# Shaping a minibinder against a RelE/ParE family toxin

The starting design is a 92-residue helical minibinder, and its target is a type II toxin-antitoxin system RelE/ParE family toxin from Chloroflexota.

Target: MTAFQLKIDASVRKRFRHIHPKHAAQIVRRLRMLKTDPRPHNSIKLKGTKSAYRLTAGEYRILYEIDYDAHVVTVFRIMHRGEGY

Starting design: MEEEALKEFKEVVGLYLELLFSPSDEKEVDGEYAKENGEEFSEQLAGFESKEEARKAVRELLEFLAKIYPEYYSDEVVRMTLEEFEKILEEQ

In silico complex, binder last:
């Protein structure tokens, strides 16, 4: 089984540096998991999208897309669960 | 197994460092300095063979980060963050 390449959008990288490090550690643990299982049980497909998903990491949500042909997971947003959007 | 937990720990800490230190801005002296130190820690982390060595190294890393980003890494933050990484070293 081929592992997925994890690509992190620049805006996510900038946000990441300002997240409390304890929460950042929780997020990274989930990001590592996506490289071997891009659709874990608690991942939810985003309505109205072709291949975007949401995964909860503690108080944060990780928004990402899966490209099965390229074996790439692209993380395009991280947001606090209370933000809603 | 201890080897599996240590492997996960190294991968998680390594990815954390990659995201923390990746260049995203043009001419940031602090960013360049932090990147060089992050790369050195990543190389050291890969070479550790025990949980005790890895745990000690991550503590030193977090204490270093507290020197360059004191607004984000108070003593309490360092302790809490280390605890999150240490959970990985505990067997499932």
């Amino acid at each position: 089984m081929t592992a997925f390449q994890l690509k992190i959008d620049a805006s996510v990288r900038k946000r990441f540096r300002h997240i409390h490090p304890k929460h950042a550690a929780q997020i990274v643990r989930r990001l590592r998991m996506l490289k071997t299982d891009p659709r874990p049980h608690n991942s939810i497909k985003l309505k109205g999208t072709k291949s975007a998903y949401r995964l909860t990491a503690g108080e944060y949500r990780i928004l990402y897309e899966i490209d099965y042909d390229a074996h790439v997971v692209t993380v395009f947003r991280i947001m606090h669960r209370g933000e809603g959007y | 197994m201890e080897e599996e937990a240590l492997k996960e720990f190294k991968e998680v800490v390594g990815l954390y460092l990659e995201l923390l230190f990746s260049p995203s801005d043009e001419k940031e002296v602090d960013g360049e300095y932090a990147k060089e130190n992050g790369e050195e820690f990543s190389e050291q982390l890969a070479g550790f063979e025990s949980k005790e060595e890895a745990r000690k190294a991550v503590r030193e890393l977090l204490e270093f980060l507290a020197k360059i980003y004191p607004e984000y890494y108070s003593d309490e933050v360092v302790r809490m963050t280390l605890e999150e990484f240490e959970k990985i070293l505990e067997e499932q």

All structures and binding outcomes here are computed predictions, not measurements.

The binder sits mainly on its first and fifth helices. In helix 1, Val12, Leu15, Tyr16 and Leu19 cover a hydrophobic patch that includes target Ile8, Phe16, Val28 and Leu31, while the binder's Glu8 forms salt bridges with target Arg29 and Arg32. Helix 5 lies along target His20, Pro21, Lys22 and Ala25.

Each step changes the parent sequence, meaning the best design so far, and only an improvement replaces it. Residues belong to the binder unless marked as the target's.

## Step 1

Q: Is the Leu19→Ile, Pro23→Gly variant predicted to be better, worse or tied with the parent sequence?

A: Tied. Leu19, in helix 1, packs against target Ile8, Arg13 and Phe16, while isoleucine keeps only Phe16. In helix 2, Pro23 has no lasting contact and glycine only grazes target Arg13. Leu20 newly meets target Arg17, perhaps offsetting the losses.

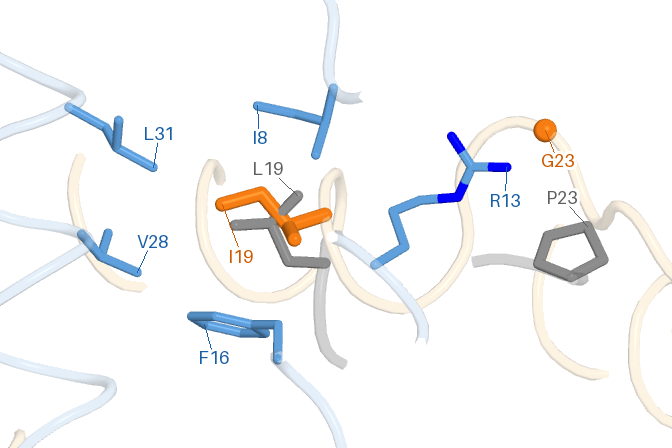
Leu19→Ile and Pro23→Gly with target Ile8, Arg13 and Phe16, showing old side chains in gray, new ones in orange and target residues in blue. The close-ups each come from a single predicted structure, whose polar contacts are dashed; the discussion ignores those that don't recur across predictions.

## Step 2

Q: Is the Tyr16→Trp variant a stronger or weaker predicted binder than the parent sequence?

A: Weaker. Tyr16, in helix 1, rests on target Phe16, Ala24 and Val28. Tryptophan misses Ala24, and Ser22 loses its hydrogen bond to target Arg13. The larger ring may fit this patch less well.

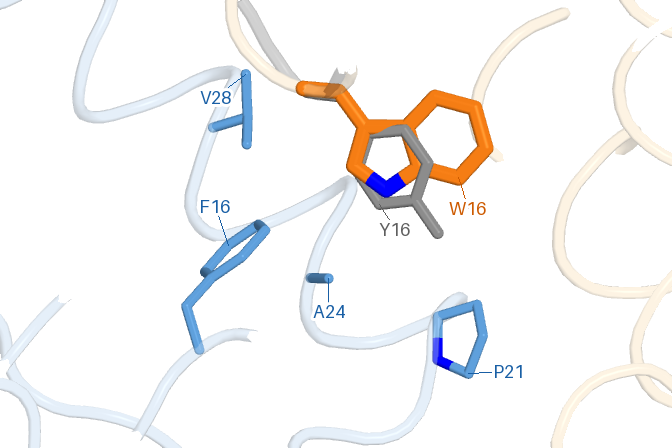
Tyr16→Trp with target Phe16, Ala24 and Val28.

## Step 3

Q: Would Pro23→Gly alone make the binder better?

A: Probably not; predicted binding looks unchanged. Neither residue holds a contact with the target. Neighboring Ser24 lets go of target Lys14 and Arg17, apparently at little cost.

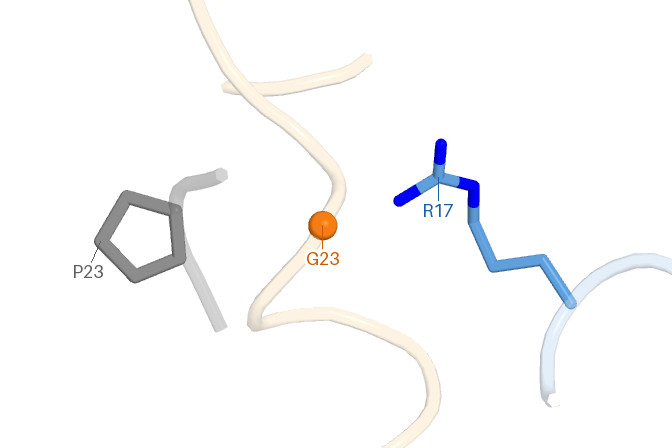
Pro23→Gly near target Arg17, with the old binder laid onto the new pose.

## Step 4

Q: Do Thr81→Leu and Phe85→Tyr improve predicted binding?

A: No, they make it far worse. In the parent's helix 5, Thr81 touches target Pro21 and hydrogen-bonds to the backbone of target Lys22, while Phe85 rests on target Ala25. Leucine's side chain cannot form that bond, and tyrosine adds a hydroxyl. Either could matter, but the variant has no reliable pose to examine.

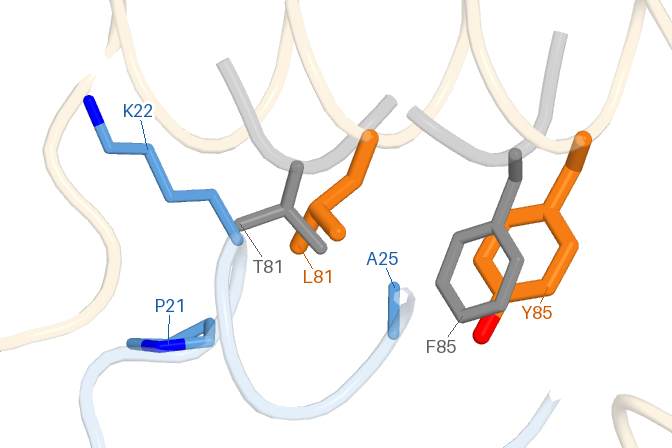
Thr81→Leu and Phe85→Tyr with target Pro21, Lys22 and Ala25.

## Step 5

Q: Is the Tyr16→Met, Glu18→Gln variant expected to hold the target more tightly?

A: Seemingly not; its grip loosens greatly. Methionine removes the ring lying on target Phe16 and Val28, and glutamine neutralizes a helix 1 residue that only brushes target Arg13. The lost ring is a plausible cause, but the changes come together and the variant's placement is uncertain.

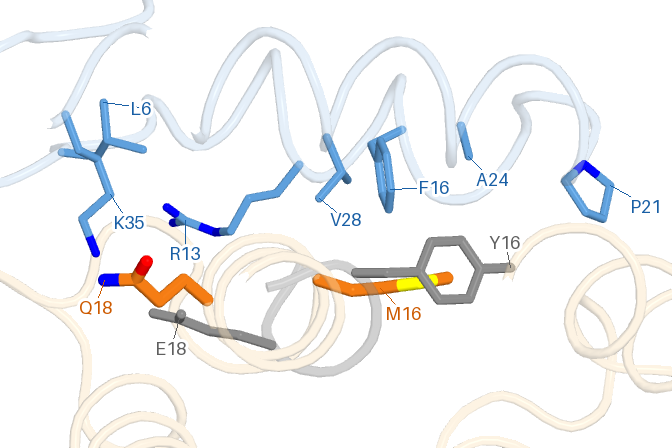
Tyr16→Met and Glu18→Gln with target Arg13, Phe16, Ala24 and Val28.

## Step 6

Q: Better, worse or tied: what is the prediction for Glu28→Arg with Phe85→Met?

A: Worse. Glu28, in helix 2, sits at the fringe of target Arg17, so arginine could bring like charges together. Methionine removes the ring resting on target Ala25. With no dependable pose, both explanations remain guesses.

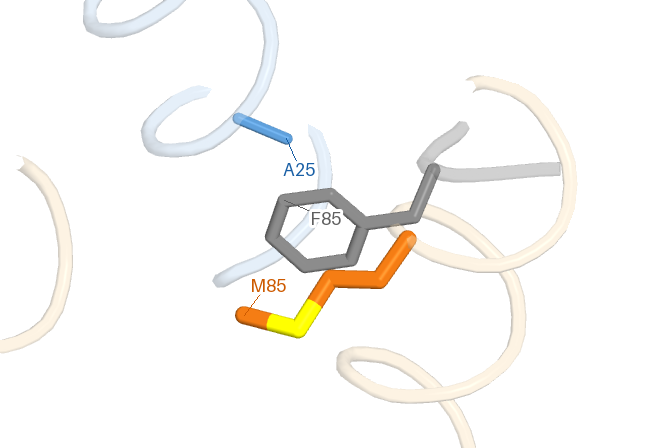
Phe85→Met with target Ala25.

## Step 7

Q: Do Glu26→Ile and Val29→Ile give a stronger or weaker predicted binder?

A: Stronger, and this becomes the parent sequence. Neither helix 2 position holds a target contact, before or after. Yet Leu19 trades target Arg13 for Val28 and Leu31, and Glu18 gains a backbone hydrogen bond to target Arg13, while Tyr16 leaves target Ala24. The isoleucines may alter packing within the binder and so reseat helix 1.

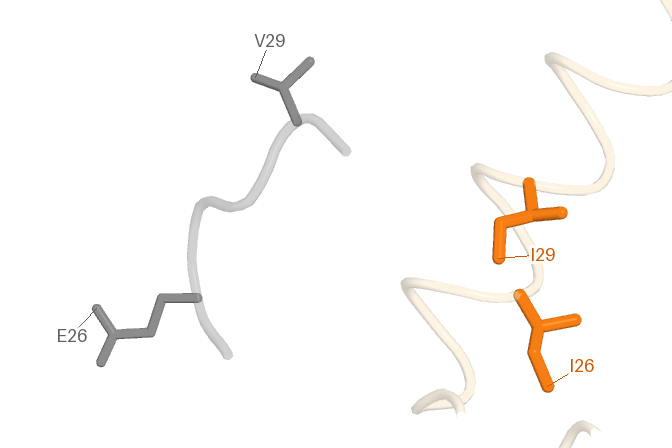
Glu26→Ile and Val29→Ile, with the old binder laid onto the new pose and no target residue close enough to draw.

## Step 8

Q: Would Met80→Glu make the binder better?

A: Probably not; predicted binding looks worse. Met80, in helix 5, packs against target His20 and Pro21. Glutamate keeps Pro21 and hydrogen-bonds to His20 instead. A charged group is costly to strip of water, and the new bond may not repay that cost.

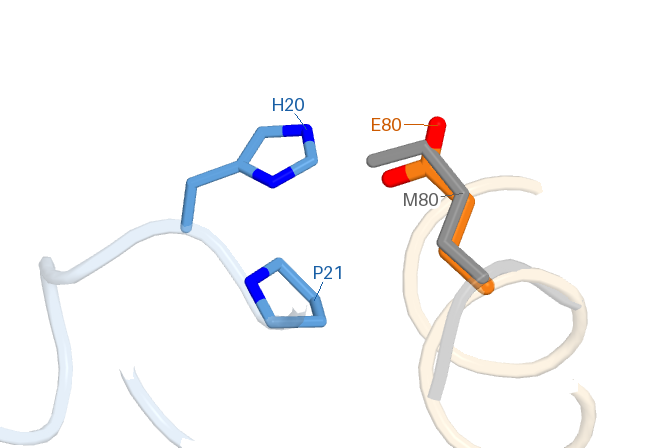
Met80→Glu with target His20 and Pro21.

## Step 9

Q: Do Tyr16→Glu and Glu84→Lys improve modelled binding?

A: No, it becomes far worse. Glutamate at 16 loses target Val28 and scarcely reaches target Phe16. In helix 5, lysine at 84 keeps target Ala25 but loses target Lys22. A charge on the hydrophobic patch and a lysine facing another lysine could each do harm.

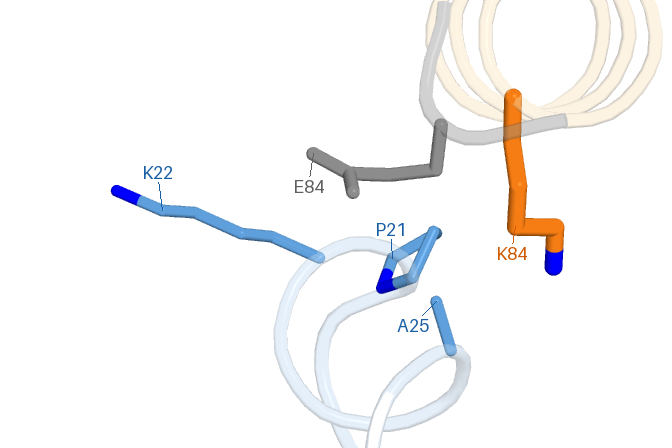
Glu84→Lys with target Pro21, Lys22 and Ala25.

## Step 10

Q: Does the Ser24→Pro variant hold the target more tightly in the prediction?

A: Seemingly not; its grip loosens. Neither residue at this helix 2 position stays in touch with the target, but Leu19 loses target Val28 and Leu31 even as Phe85 regains target Ala25. Proline restricts the backbone and may shift the neighboring helix 1.

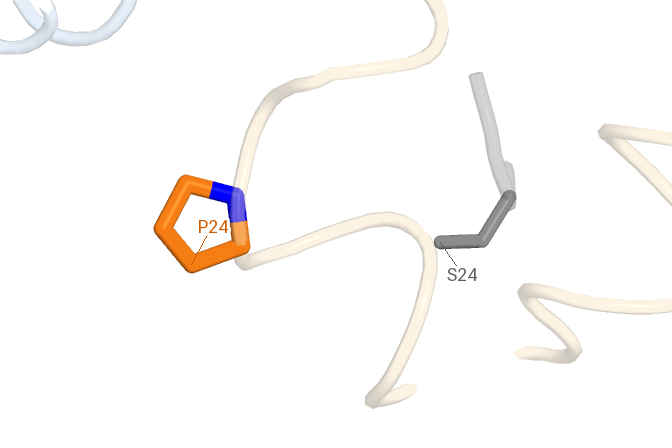
Ser24→Pro, with the old binder laid onto the new pose and no target residue close enough to draw.

## Step 11

Q: Is the Glu8→Gln, Glu18→Gln variant predicted to be better, worse or tied?

A: Better, and both changes carry forward. Gln8, in helix 1, gives up the salt bridges to target Arg29 and Arg32 but still packs against Arg32. Gln18 keeps the backbone bond to target Arg13, adds a hydrogen bond to the backbone of target Leu6 and packs on target Ile8. A neutral amide may suit this strand, since it can donate hydrogen bonds as well as accept them, though neither change is tested alone.

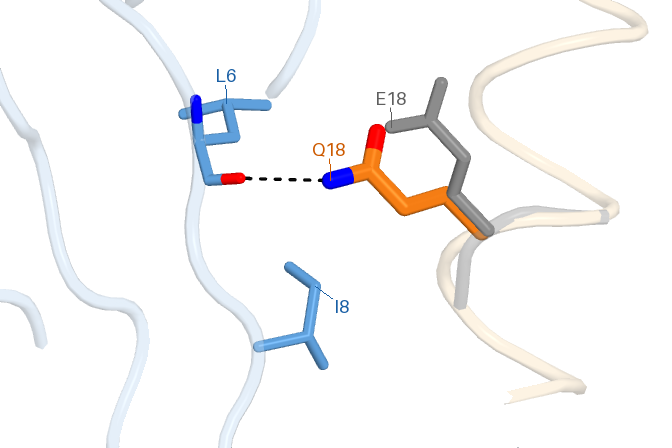
Glu18→Gln with target Leu6 and Ile8.

## Step 12

Q: Is the Gln8→Glu, Ser22→Gly variant a stronger or weaker predicted binder?

A: Much weaker. Glu8 restores the salt bridge to target Arg29, and glycine at loop position 22 skims target Arg13 as serine does. However, Gln18 loses target Leu6 and Ile8, and Leu20 loses its backbone bond to target Arg17. Either the charge or a looser loop could be unsettling helix 1.

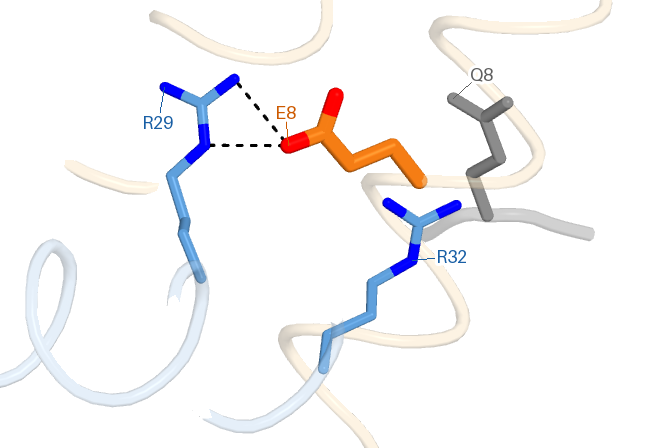
Gln8→Glu with target Arg29 and Arg32.

## Step 13

Q: Would Leu19→Ile with Leu20→Tyr make the binder better?

A: Probably not; predicted binding looks far worse. Ile19 still meets target Ile8, Phe16, Val28 and Leu31. Tyr20, at the end of helix 1, keeps leucine's contacts with target Phe16 and Arg17. The losses lie nearby: Tyr16 leaves target Phe16 and Val28, and Gln18 leaves target Ile8. The new shapes may displace their neighbors.

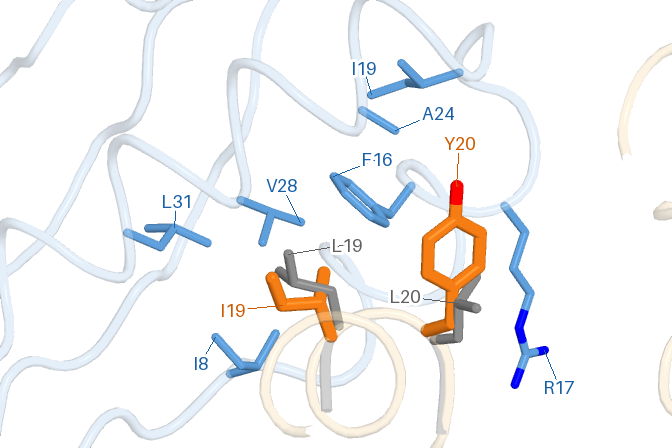
Leu19→Ile and Leu20→Tyr with target Ile8, Phe16, Arg17, Val28 and Leu31.

## Step 14

Q: Do Leu19→Val and Phe21→Gln improve predicted binding?

A: No, they make it far worse. Valine has less reach than leucine across the hydrophobic patch. Phe21, in the loop, bonds to target Arg13 through its backbone, which glutamine could also do, so its ring may matter for the binder's own shape. No trustworthy pose emerges to test either idea.

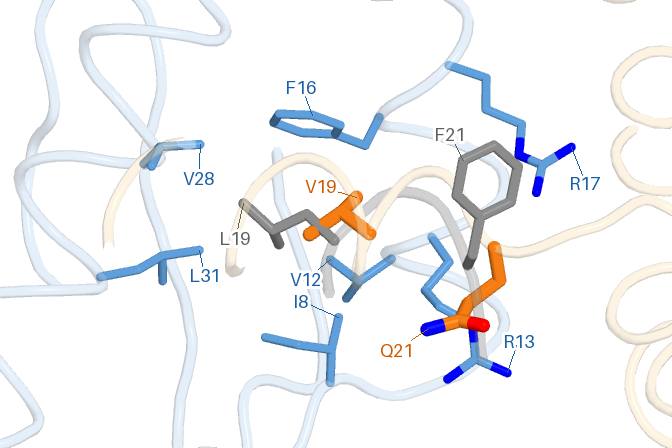
Leu19→Val and Phe21→Gln with target Ile8, Arg13, Phe16, Val28 and Leu31.

## Step 15

Q: Is the Gln18→Asp variant expected to hold the target more tightly?

A: Seemingly not; its grip loosens greatly. Aspartate keeps the backbone bond to target Arg13 but loses target Leu6 and Ile8. It is shorter than glutamine and, like glutamate, is charged and lacks a hydrogen-bond donor. This lone change suggests that the amide's hold on the strand matters.

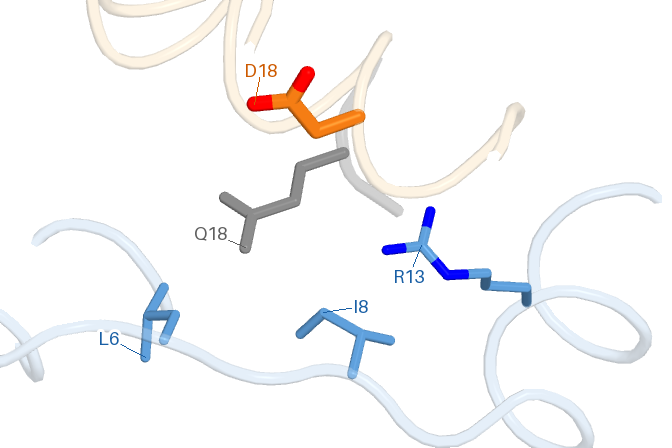
Gln18→Asp with target Leu6, Ile8 and Arg13.

## Step 16

Q: Better, worse or tied: what is the prediction for Leu20→Trp?

A: Better, making it the new parent sequence. Like leucine, tryptophan packs on target Phe16 and keeps the backbone bond to target Arg17, though it no longer packs against that arginine. Its broad ring may cover Phe16 more fully, but the contacts alone do not explain the gain.

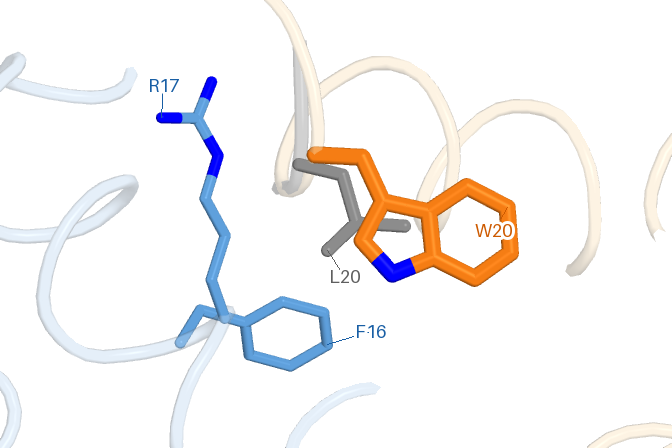
Leu20→Trp with target Phe16 and Arg17.

## Step 17

Q: Do Gln8→Glu and Leu19→Ile give a stronger or weaker predicted binder?

A: Much weaker. Glu8 forms salt bridges with target Arg29 and Arg32. Ile19 keeps target Ile8, Phe16 and Leu31 and adds a backbone bond to target Arg13. Despite these gains, Gln18 loses its bond to target Leu6, which may matter more.

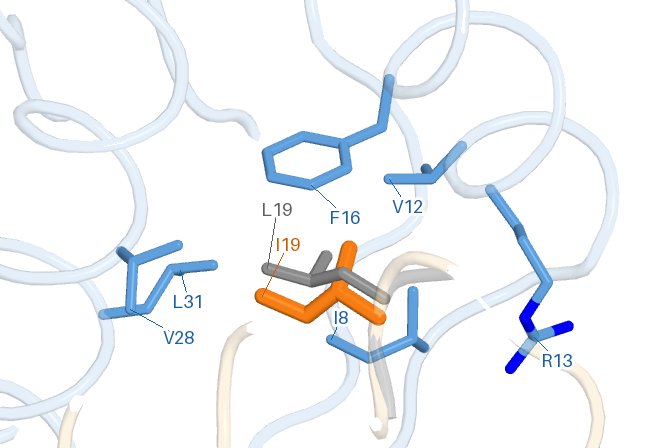
Leu19→Ile with target Ile8, Arg13, Phe16 and Leu31.

## Step 18

Q: Would Gln8→Glu with Pro23→Gly make the binder better?

A: Probably not; predicted binding looks far worse. Glu8 pairs with target Arg29, and Gly23 gains a backbone bond to target Arg17 where proline only brushes target Arg13. Gln18 loses its bonds to target Leu6 and Arg13. Since Pro23→Gly is neutral in an earlier parent, suspicion falls on Glu8, whose salt bridge may pull helix 1 away from the strand.

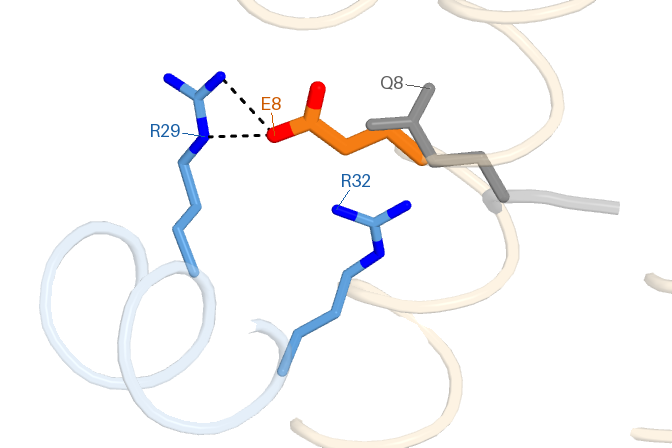
Gln8→Glu with target Arg29 and Arg32.

## Step 19

Q: Does Phe48→Lys improve modelled binding?

A: No, it makes it far worse. Neither residue at this loop position settles against the target. Helix 1 gains some packing, while Phe21 loses its backbone bond to target Arg13. These shifts hardly explain so large a drop; Phe48 may support the binder's own fold.

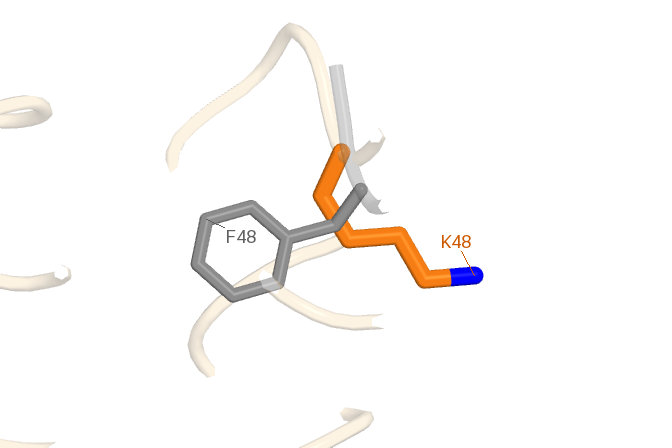
Phe48→Lys, with no target residue close enough to draw.

## What this target wants

The best design comes from step 16 and carries Glu8→Gln, Glu18→Gln, Leu20→Trp, Glu26→Ile and Val29→Ile. It is predicted to bind far better than the start, with a confidently modelled interface.

Final design: MEEEALKQFKEVVGLYLQLWFSPSDIKEIDGEYAKENGEEFSEQLAGFESKEEARKAVRELLEFLAKIYPEYYSDEVVRMTLEEFEKILEEQ

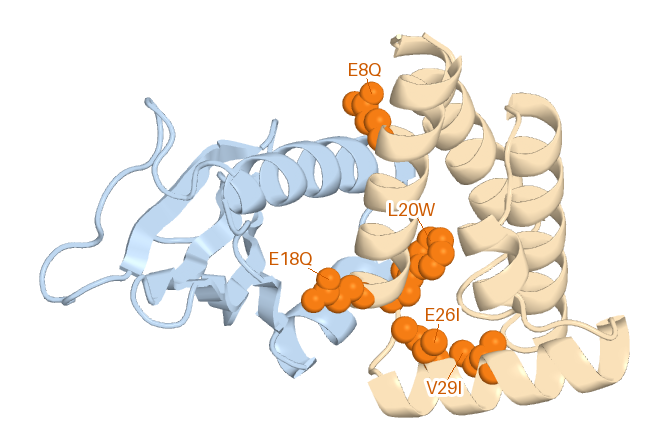
The final complex, with the target in pale blue, the binder in pale orange and side chains that differ from the start as orange spheres.

The predictions favor a hydrophobic face on helix 1, with Leu15, Tyr16, Leu19 and Trp20 covering target Ile8, Phe16, Val28 and Leu31. Tyrosine outperforms tryptophan at 16, and tryptophan outperforms leucine at 20. Leucine is the safer choice at 19, although its replacements are only tried alongside other changes.

Beside that face, they favor glutamine at 18 to reach the target's strand, with backbone bonds from positions 18, 20 and 21 to target Arg13 and Arg17. Helix 5 does better with nonpolar methionine than glutamate at 80, against target His20 and Pro21, and no variant replacing Thr81, Glu84 or Phe85 helps.

Charge needs careful placement. Glu11 and Glu91 pair with target Arg32 and Arg29, yet every variant restoring glutamate at 8, always with a second change, is predicted to bind far worse. The predictions also argue against aspartate at 18, proline at 24 and lysine at 48, and they favor the isoleucine pair at 26 and 29, even though it has no steady contact with the target.